# Designing a minibinder for a DUF2911 domain-containing protein

Target, a DUF2911 domain-containing protein: MMGAPLNRLMAVMAVLTAVSAAQQAATSSSASASGSSASSSTATCSLEDGKELYVRYNAIPASKERIVNGKPFTPGGSPMTLFTETKLGFGNSTIPVGAYSLYAIPGKDHWTLVVNKNVTAGSAYDERQDLARGPMETAQVSDPGSTLDIAFAHVGPRCTLRIYFGKSASFADFMEK

Starting binder: QLIEVLEELLDKLDHDPSYETLKKRFKSLYKRYPEFESFFQAFPGGDKGSMREILRFILRIAKREEEEQ

Predicted starting complex, target first:
Amino acid sequence: MMGAPLNRLMAVMAVLTAVSAAQQAATSSSASASGSSASSSTATCSLEDGKELYVRYNAIPASKERIVNGKPFTPGGSPMTLFTETKLGFGNSTIPVGAYSLYAIPGKDHWTLVVNKNVTAGSAYDERQDLARGPMETAQVSDPGSTLDIAFAHVGPRCTLRIYFGKSASFADFMEK
Amino acid sequence: QLIEVLEELLDKLDHDPSYETLKKRFKSLYKRYPEFESFFQAFPGGDKGSMREILRFILRIAKREEEEQ
């Protein structure tokens, strides 16, 4: 029965085809990157009283941008946007119901998350509009994803914002008030 | 009133291809409803999906406030 050797050669050829498909995916990714920069991704935290907060962001490839200490992280040229139906505690501040820009500012020892009142699309970061600042816990990721990924972890009144970008993970707590 | 306007716009987003008319209607709301100004200002432009998300979120808040009366 000669099918087994031919099947292995077919599998090897399929692996080579997969490499070609990966290049086609990279080519499509280039076109998708243009569209993905316009498209939003969201992360939602649903609280037990049915109220929500969510973050809208551009899920850029980790290969497209670098984390730079002291430079506000604006994935795809825009900050992340926080929307909240409820009053939140963050750092030593209270965040009212509303929409806000989020700037994660990398640091050598820790990151800082900034909640800013200027949500107008295309606006540059204006620190005079800062509403709240708080520390972010950081960690290294052993199996990094290929794109920016933002998620929430929900425990009781707490929504933990999790930002995964390359090998970096950063976390900030929002508390329902 | 706000809930009726929001429901109308959401319905038109599903059935009307004219983004420019919807964009004008959307922008006019933030001057009429200053308590939601930040939500309207958070619209990035150029995207019906983002407009729908914002309108739906405001609608959730408005309906909840009506129910709590």
């Amino acid at each position: 029965m000669m099918g087994a050797p031919l099947n292995r050669l077919m599998a090897v050829m399929a692996v080579l085809t997969a490499v070609s498909a990966a290049q086609q995916a990279a080519t499509s990714s280039s076109a998708s990157a243009s569209g993905s920069s316009a498209s939003s991704s969201t992360a939602t935290c649903s609280l037990e009283d049915g109220k929500e907060l969510y973050v809208r962001y551009n899920a850029i490839p980790a290969s497209k941008e670098r984390i730079v200490n002291g430079k506000p992280f604006t994935p795809g040229g825009s900050p992340m946007t926080l929307f909240t139906e409820t009053k939140l505690g963050f750092g030593n501040s209270t965040i009212p119901v509303g929409a806000y820009s989020l700037y994660a500012i990398p640091g050598k020892d820790h990151w800082t998350l900034v909640v800013n009142k200027n949500v107008t699309a295309g606006s540059a970061y204006d620190e005079r509009q800062d509403l709240a600042r708080g520390p972010m816990e950081t960690a290294q990721v052993s199996d990094p994803g290929s794109t920016l990924d933002i998620a929430f972890a929900h425990v009781g009144p707490r929504c933990t914002l999790r930002i995964y970008f390359g090998k970096s993970a950063s976390f900030a707590d929002f508390m329902e008030k | 009133q706000l809930i009726e306007v929001l429901e109308e716009l959401l319905d038109k987003l599903d059935h009307d291809p004219s983004y420019e008319t919807l964009k004008k209607r959307f922008k006019s709301l933030y001057k009429r409803y200053p308590e939601f100004e930040s939500f309207f200002q958070a619209f990035p432009g150029g995207d019906k999906g983002s407009m729908r998300e914002i309108l739906r979120f405001i609608l959730r808040i408005a309906k909840r406030e009506e129910e709590e009366q």

Every structure described here, and every gain, loss or lack of change in binding, is computed rather than measured.

## The loop between helices 3 and 4

Problem: The starting binder is the first parent. Its loop residue Asp47 makes no lasting contact with the target. What does D47T do?

Solution: The candidate is predicted to bind much more weakly, and it has no reliable placement on the target. The contacts do not explain this, though aspartate may help shape the loop.

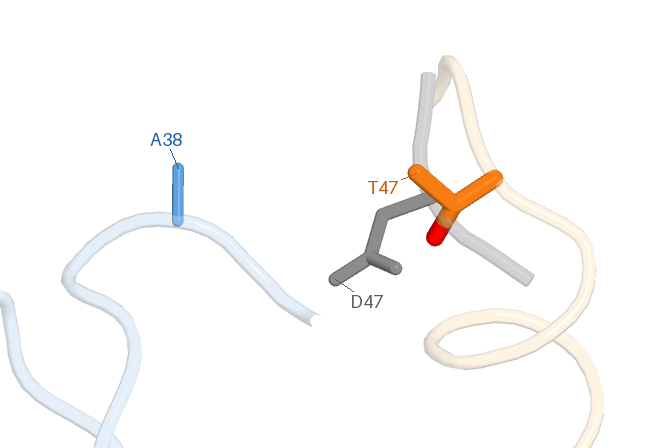
D47T near target Ala38, with the old side chain in gray, the new one in orange and the target in blue. These views use one predicted model apiece and draw its polar contacts as dashes; the text follows the consensus of the predictions, so the two can differ.

## Helix 4 opposite target Lys51, Glu52 and Glu85

Problem: Binder Arg64, on helix 4, rests against target Lys51 and forms a salt bridge with target Glu85. How does R64L fare?

Solution: It is predicted to bind far more weakly, with no dependable binding position. Leucine cannot form the salt bridge, and its short, branched side chain probably offers too little packing in return.

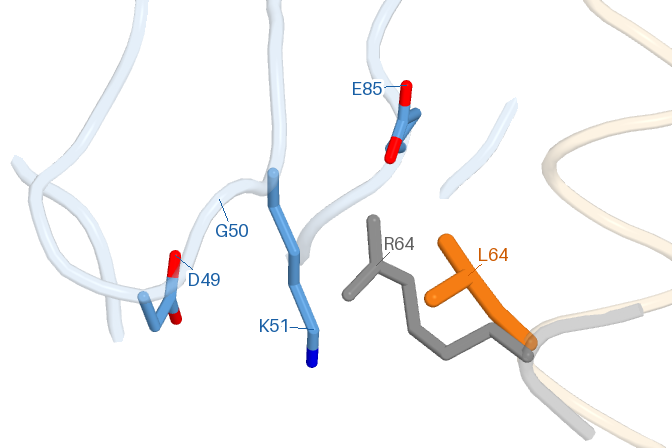
R64L laid onto the parent's pose, with target Asp49, Gly50, Lys51 and Glu85.

Problem: One turn earlier, binder Arg60 forms salt bridges with target Glu52 and Glu85, lies against Glu52 and hydrogen-bonds to the target's Gly50 backbone. What follows from R60L?

Solution: This candidate is predicted to bind much more weakly and cannot be placed with confidence. The likely cause is that leucine brings neither a positive charge nor a side-chain hydrogen-bond donor to this acidic patch.

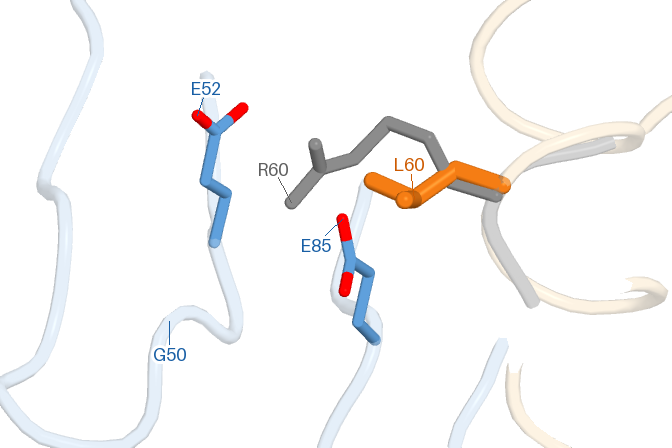
R60L laid onto the parent's pose, with target Gly50, Glu52 and Glu85.

Problem: R64F puts an aromatic ring in place of the binder arginine that touches target Lys51 and pairs with target Glu85. What is the effect?

Solution: The candidate is predicted to bind much more tightly and becomes the parent. Phe64 lies against target Gly50 and Lys51. Elsewhere, binder Glu53 gains packing with target Tyr54 and a salt bridge with target Arg56, and binder Arg60 settles against target Glu85, while binder Phe57 leaves target Glu52 and Thr84.

The salt bridge at position 64 is thus dispensable. A broad, flat ring probably covers the glycine backbone and the lysine's hydrocarbon stem better than leucine can.

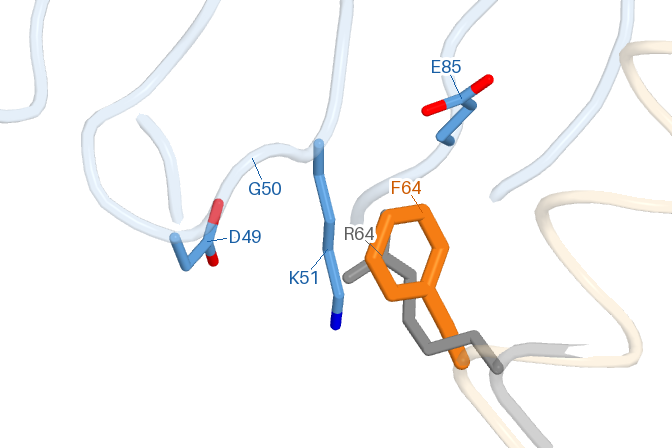
R64F beside target Asp49, Gly50, Lys51 and Glu85.

## Contacts with target Arg56 and Lys51

Problem: In the parent, which now carries R64F, loop residue Pro44 leans on target Arg56. What happens with P44R?

Solution: The binder is predicted to bind far more weakly. Arg44 finds no stable partner, the binder shifts, and its Ala42 loses a backbone hydrogen bond to target Arg56, although binder Phe57 regains target Thr84. Repulsion between the arginines and the loss of proline's rigidity may both contribute.

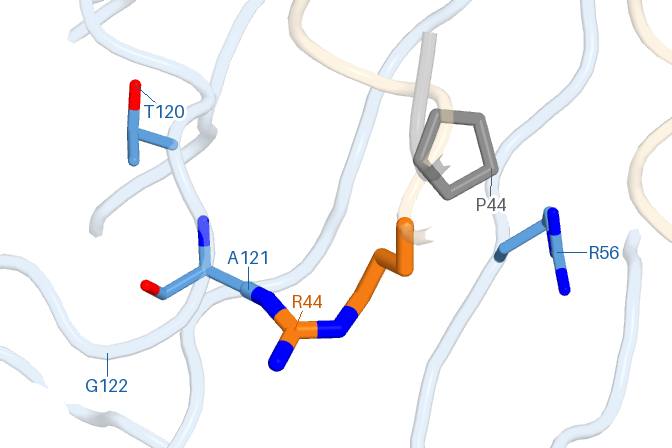
P44R with target Arg56, Thr120, Ala121 and Gly122.

Problem: Near the end of helix 4, binder Glu68 forms a salt bridge with target Lys51. How does E68Y compare with the parent?

Solution: It is predicted to bind much more weakly. Tyr68 only grazes Lys51, and the binder moves. This position seems to depend on charge pairing, which a neutral ring cannot supply.

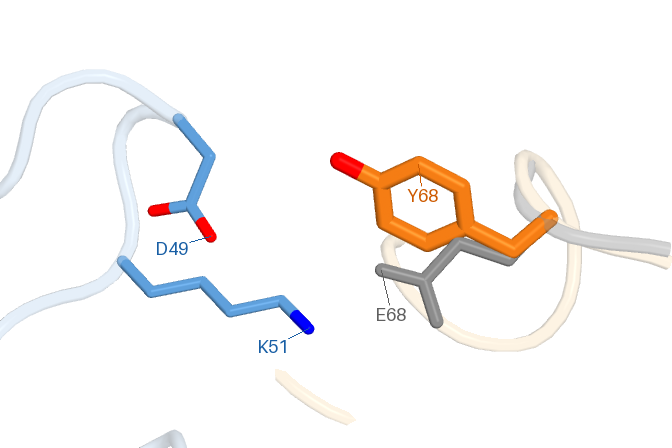
E68Y with target Asp49 and Lys51, the parent laid onto the new pose.

## Around target Tyr54 and Phe83

Problem: Binder Phe57, on helix 4, sits against target Tyr54, Phe83 and Glu85. What does F57L do?

Solution: With leucine here, the binder is predicted to bind far more weakly. Leu57 keeps Phe83 and Glu85 but loses Tyr54. The pose changes, binder Glu53 also loses its contacts with Tyr54, and the hydrogen bond from binder Ala42 to target Arg56 breaks. Leucine is hydrophobic, but its shape apparently fails to span both target rings.

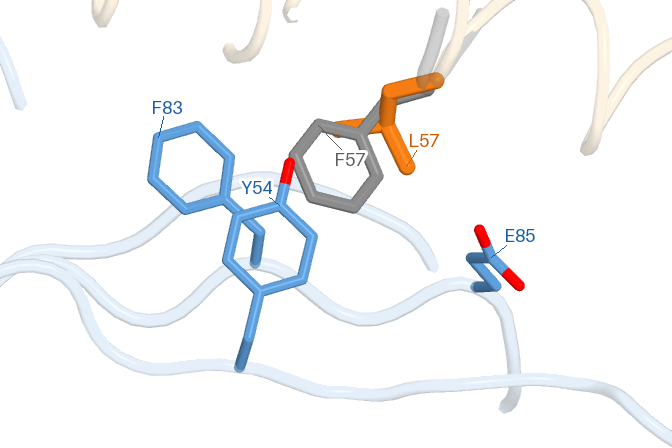
F57L facing target Tyr54, Phe83 and Glu85.

Problem: Binder Glu53, also on helix 4, touches and hydrogen-bonds to target Tyr54 and forms a salt bridge with target Arg56. What is expected of E53P?

Solution: The candidate is predicted to bind about as tightly as the parent, which is kept. Pro53 merely brushes Tyr54, and binder Phe64 loses contact with target Gly50. The contacts do not explain this tolerance. Perhaps the glutamate's polar interactions add little once competition from water is counted.

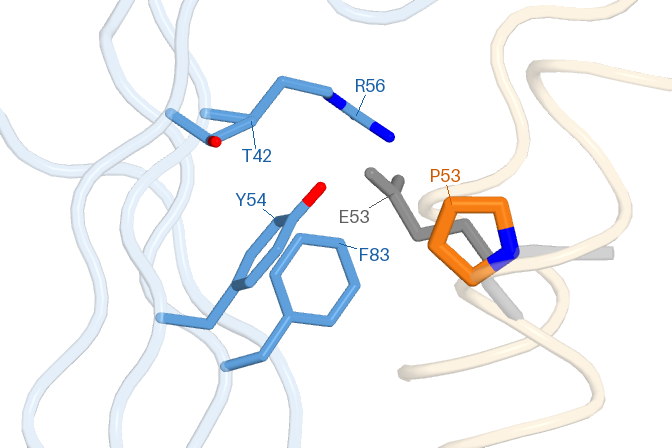
E53P with target Thr42, Tyr54, Arg56 and Phe83.

Problem: On helix 3, binder Phe39 nestles against target Phe83, Val97, Gly98 and Ala99. How does F39L fare?

Solution: It is predicted to bind much more weakly. Leu39 reaches only Ala99. As the binder shifts, its Ser38 stops packing against Ala99, and its Ala42 and Glu53 lose their hydrogen bonds to target Arg56 and Tyr54. Binder Phe43 picks up target Arg56 and Phe83, and binder Phe57 picks up target Thr84, without making up the loss. Leucine is probably too small to cover this nonpolar surface.

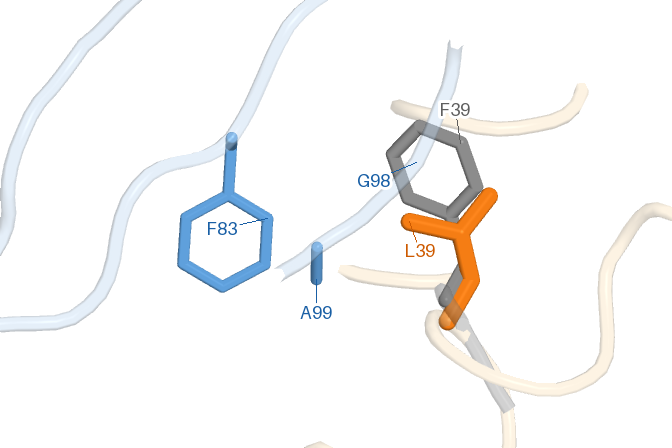
F39L with target Phe83, Gly98 and Ala99, the parent laid onto the new pose.

Problem: F57N places a small amide where the binder's ring meets target Tyr54, Phe83 and Glu85. What results?

Solution: This candidate is predicted to bind far more weakly. Asn57 touches and hydrogen-bonds to Tyr54 but gives up Phe83 and Glu85. The binder slides, and its Ala42 loses the bond to target Arg56. A new hydrogen bond seems a poor exchange for nonpolar packing across both rings.

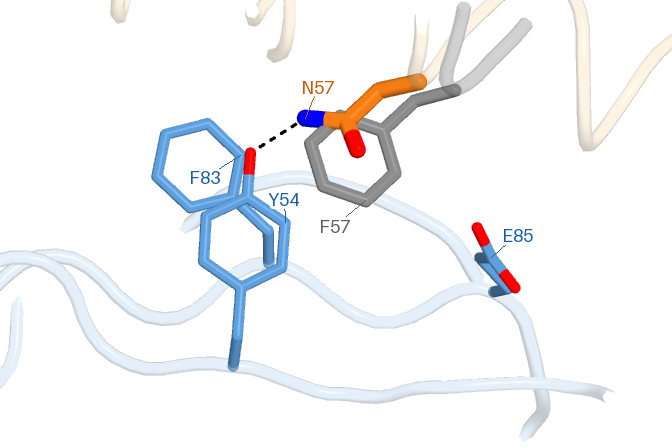
F57N facing target Tyr54, Phe83 and Glu85.

Problem: Binder Gln41, on helix 3, only skims the target loop residues Val119, Thr120 and Ala121. What does Q41I change?

Solution: The binder is predicted to bind much more weakly. It adopts a different pose, in which Ile41 has no consistent target contact. Such faint original contacts do not account for the drop. One possibility is that a β-branched, nonpolar residue disturbs this part of helix 3.

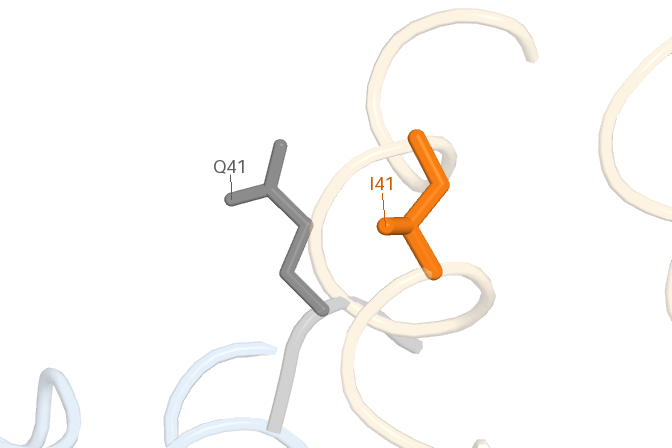
Q41I, the parent laid onto the new pose, with no target residue near enough to draw.

Problem: F57I replaces the binder ring lying on target Tyr54, Phe83 and Glu85 with a β-branched side chain. How does it compare?

Solution: The candidate is predicted to bind more tightly and becomes the parent, now F57I+R64F. Ile57 lets go of Glu85 but holds both Tyr54 and Phe83, as neither leucine nor asparagine does. Binder Glu53 leaves Tyr54 and hydrogen-bonds to target Thr42, while the binder's own Arg56 and Arg60 gain hydrogen bonds to target Tyr54. Isoleucine may preserve the important packing while leaving room for those arginines.

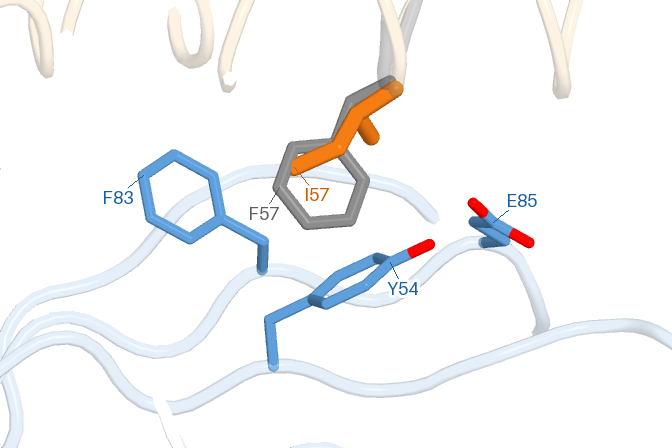
F57I with target Tyr54, Phe83 and Glu85, the previous parent laid onto the new pose.

## The binder's loop and the target's acidic patch

Problem: Binder Phe43, in the loop after helix 3, makes only glancing contact with target Ala121. What happens with F43A?

Solution: It is predicted to bind far more weakly. Ala43 has no lasting target contact, and binder Arg56 loses its hydrogen bond to target Tyr54. Direct contacts explain little here, so the ring may instead support the binder's own fold.

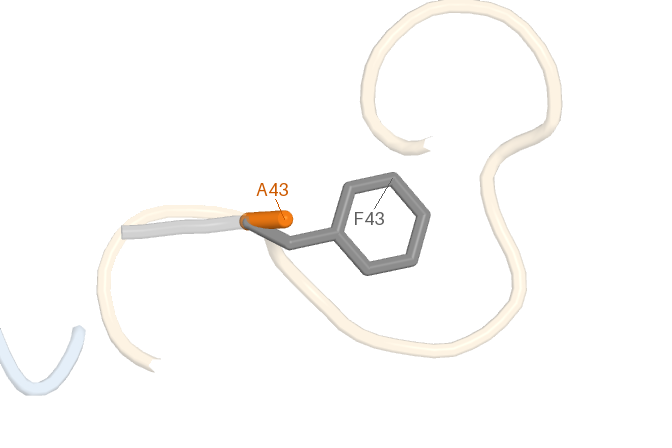
F43A, with no target residue near enough to draw.

Problem: Binder Arg60 now lies against target Glu52 and Glu85, forms salt bridges with both, and hydrogen-bonds to target Tyr54 and the Gly50 backbone. What does R60S do?

Solution: With serine, the candidate is predicted to bind much more weakly, and no trustworthy pose emerges. Since a small polar residue and a hydrophobic one both fare badly, the site probably calls for arginine's reach and charge.

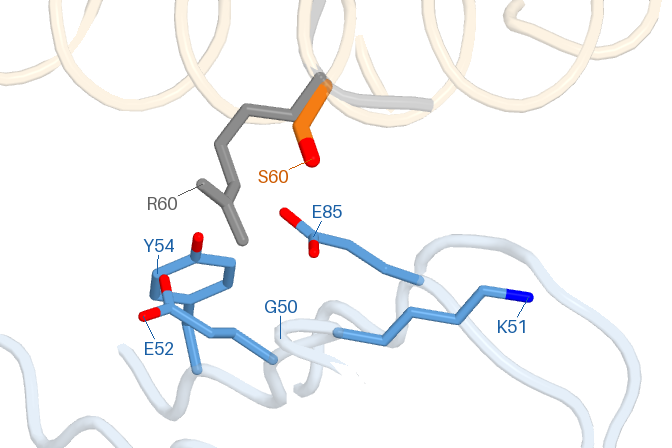
R60S laid onto the parent's pose, with target Gly50, Lys51, Glu52, Tyr54 and Glu85.

Problem: Binder Gly46, in the loop, lightly brushes target Gly35. What is the effect of G46D?

Solution: Predicted binding is essentially unchanged, and the parent stays. The binder shifts, and Asp46 finds no regular partner on the target, perhaps because it faces solvent.

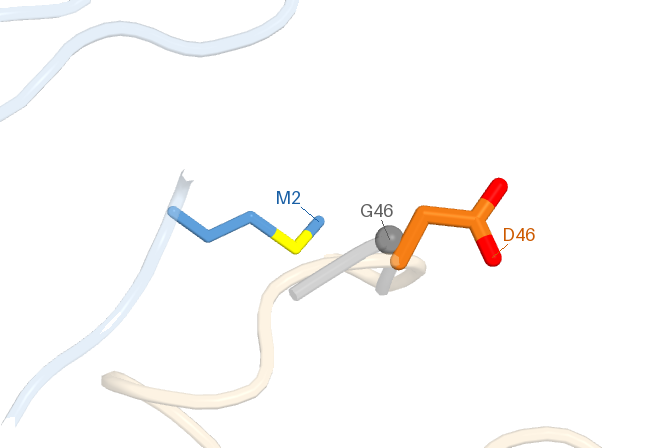
G46D near target Met2, the parent laid onto the new pose.

Problem: G46N puts a neutral amide in place of the same binder glycine, which grazes target Gly35. How does it fare?

Solution: It is predicted to bind about as tightly as the parent and is not carried forward. Asn46 makes no persistent target contact, which suggests that this position contributes little to the interface.

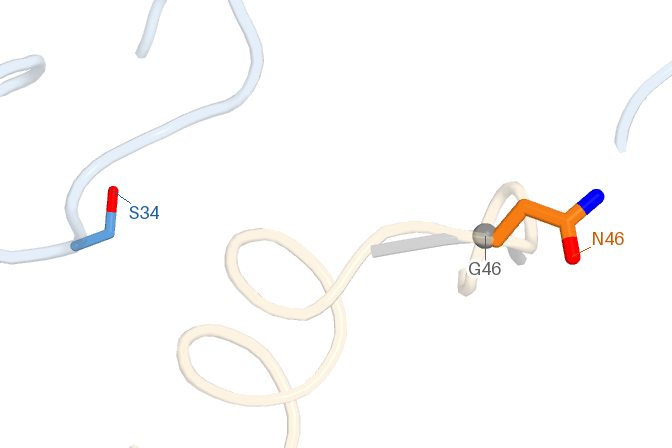
G46N near target Ser34.

## What this target wants from a binder

The best design is F57I+R64F, which is predicted to bind much more tightly than the starting binder, with a confidently modelled interface.

Final binder: QLIEVLEELLDKLDHDPSYETLKKRFKSLYKRYPEFESFFQAFPGGDKGSMREILRIILRIAKFEEEEQ

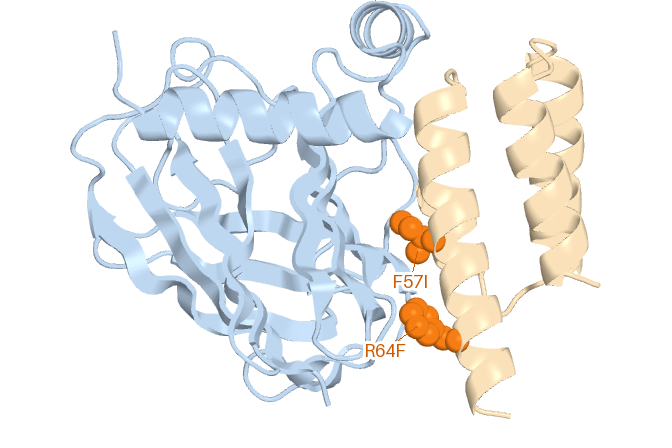
The final complex, with the target in pale blue, the binder in pale orange and the mutated Ile57 and Phe64 as orange spheres.

The predictions favor a hydrophobic center on target Phe83, covered by binder Phe39, Ala42, Ile54 and Ile57, with binder Ile61 alongside on target Glu85 and Val97. Shape matters here. Position 39 prefers phenylalanine to leucine, and position 57 favors a nonpolar side chain that meets both target Tyr54 and Phe83, isoleucine being the best tried.

Along helix 4, they favor arginine at 60 for target Glu52 and Glu85, an aromatic ring at 64 over target Gly50 and Lys51, and an acidic residue at 68 for Lys51. On the other side of the interface, binder Ser38 hydrogen-bonds to the target's Ala99 backbone, while the binder's Ala42 backbone and Pro44 hold target Arg56.

The predictions argue against leucine at binder positions 39, 57, 60 or 64, asparagine at 57, removing the charge at 60 or 68, and arginine at 44. They also favor keeping binder Gln41, Phe43 and Asp47, which hardly meet the target yet are costly to replace with the residues tried. Positions 46 and 53 tolerate the tested mutations, with no predicted gain.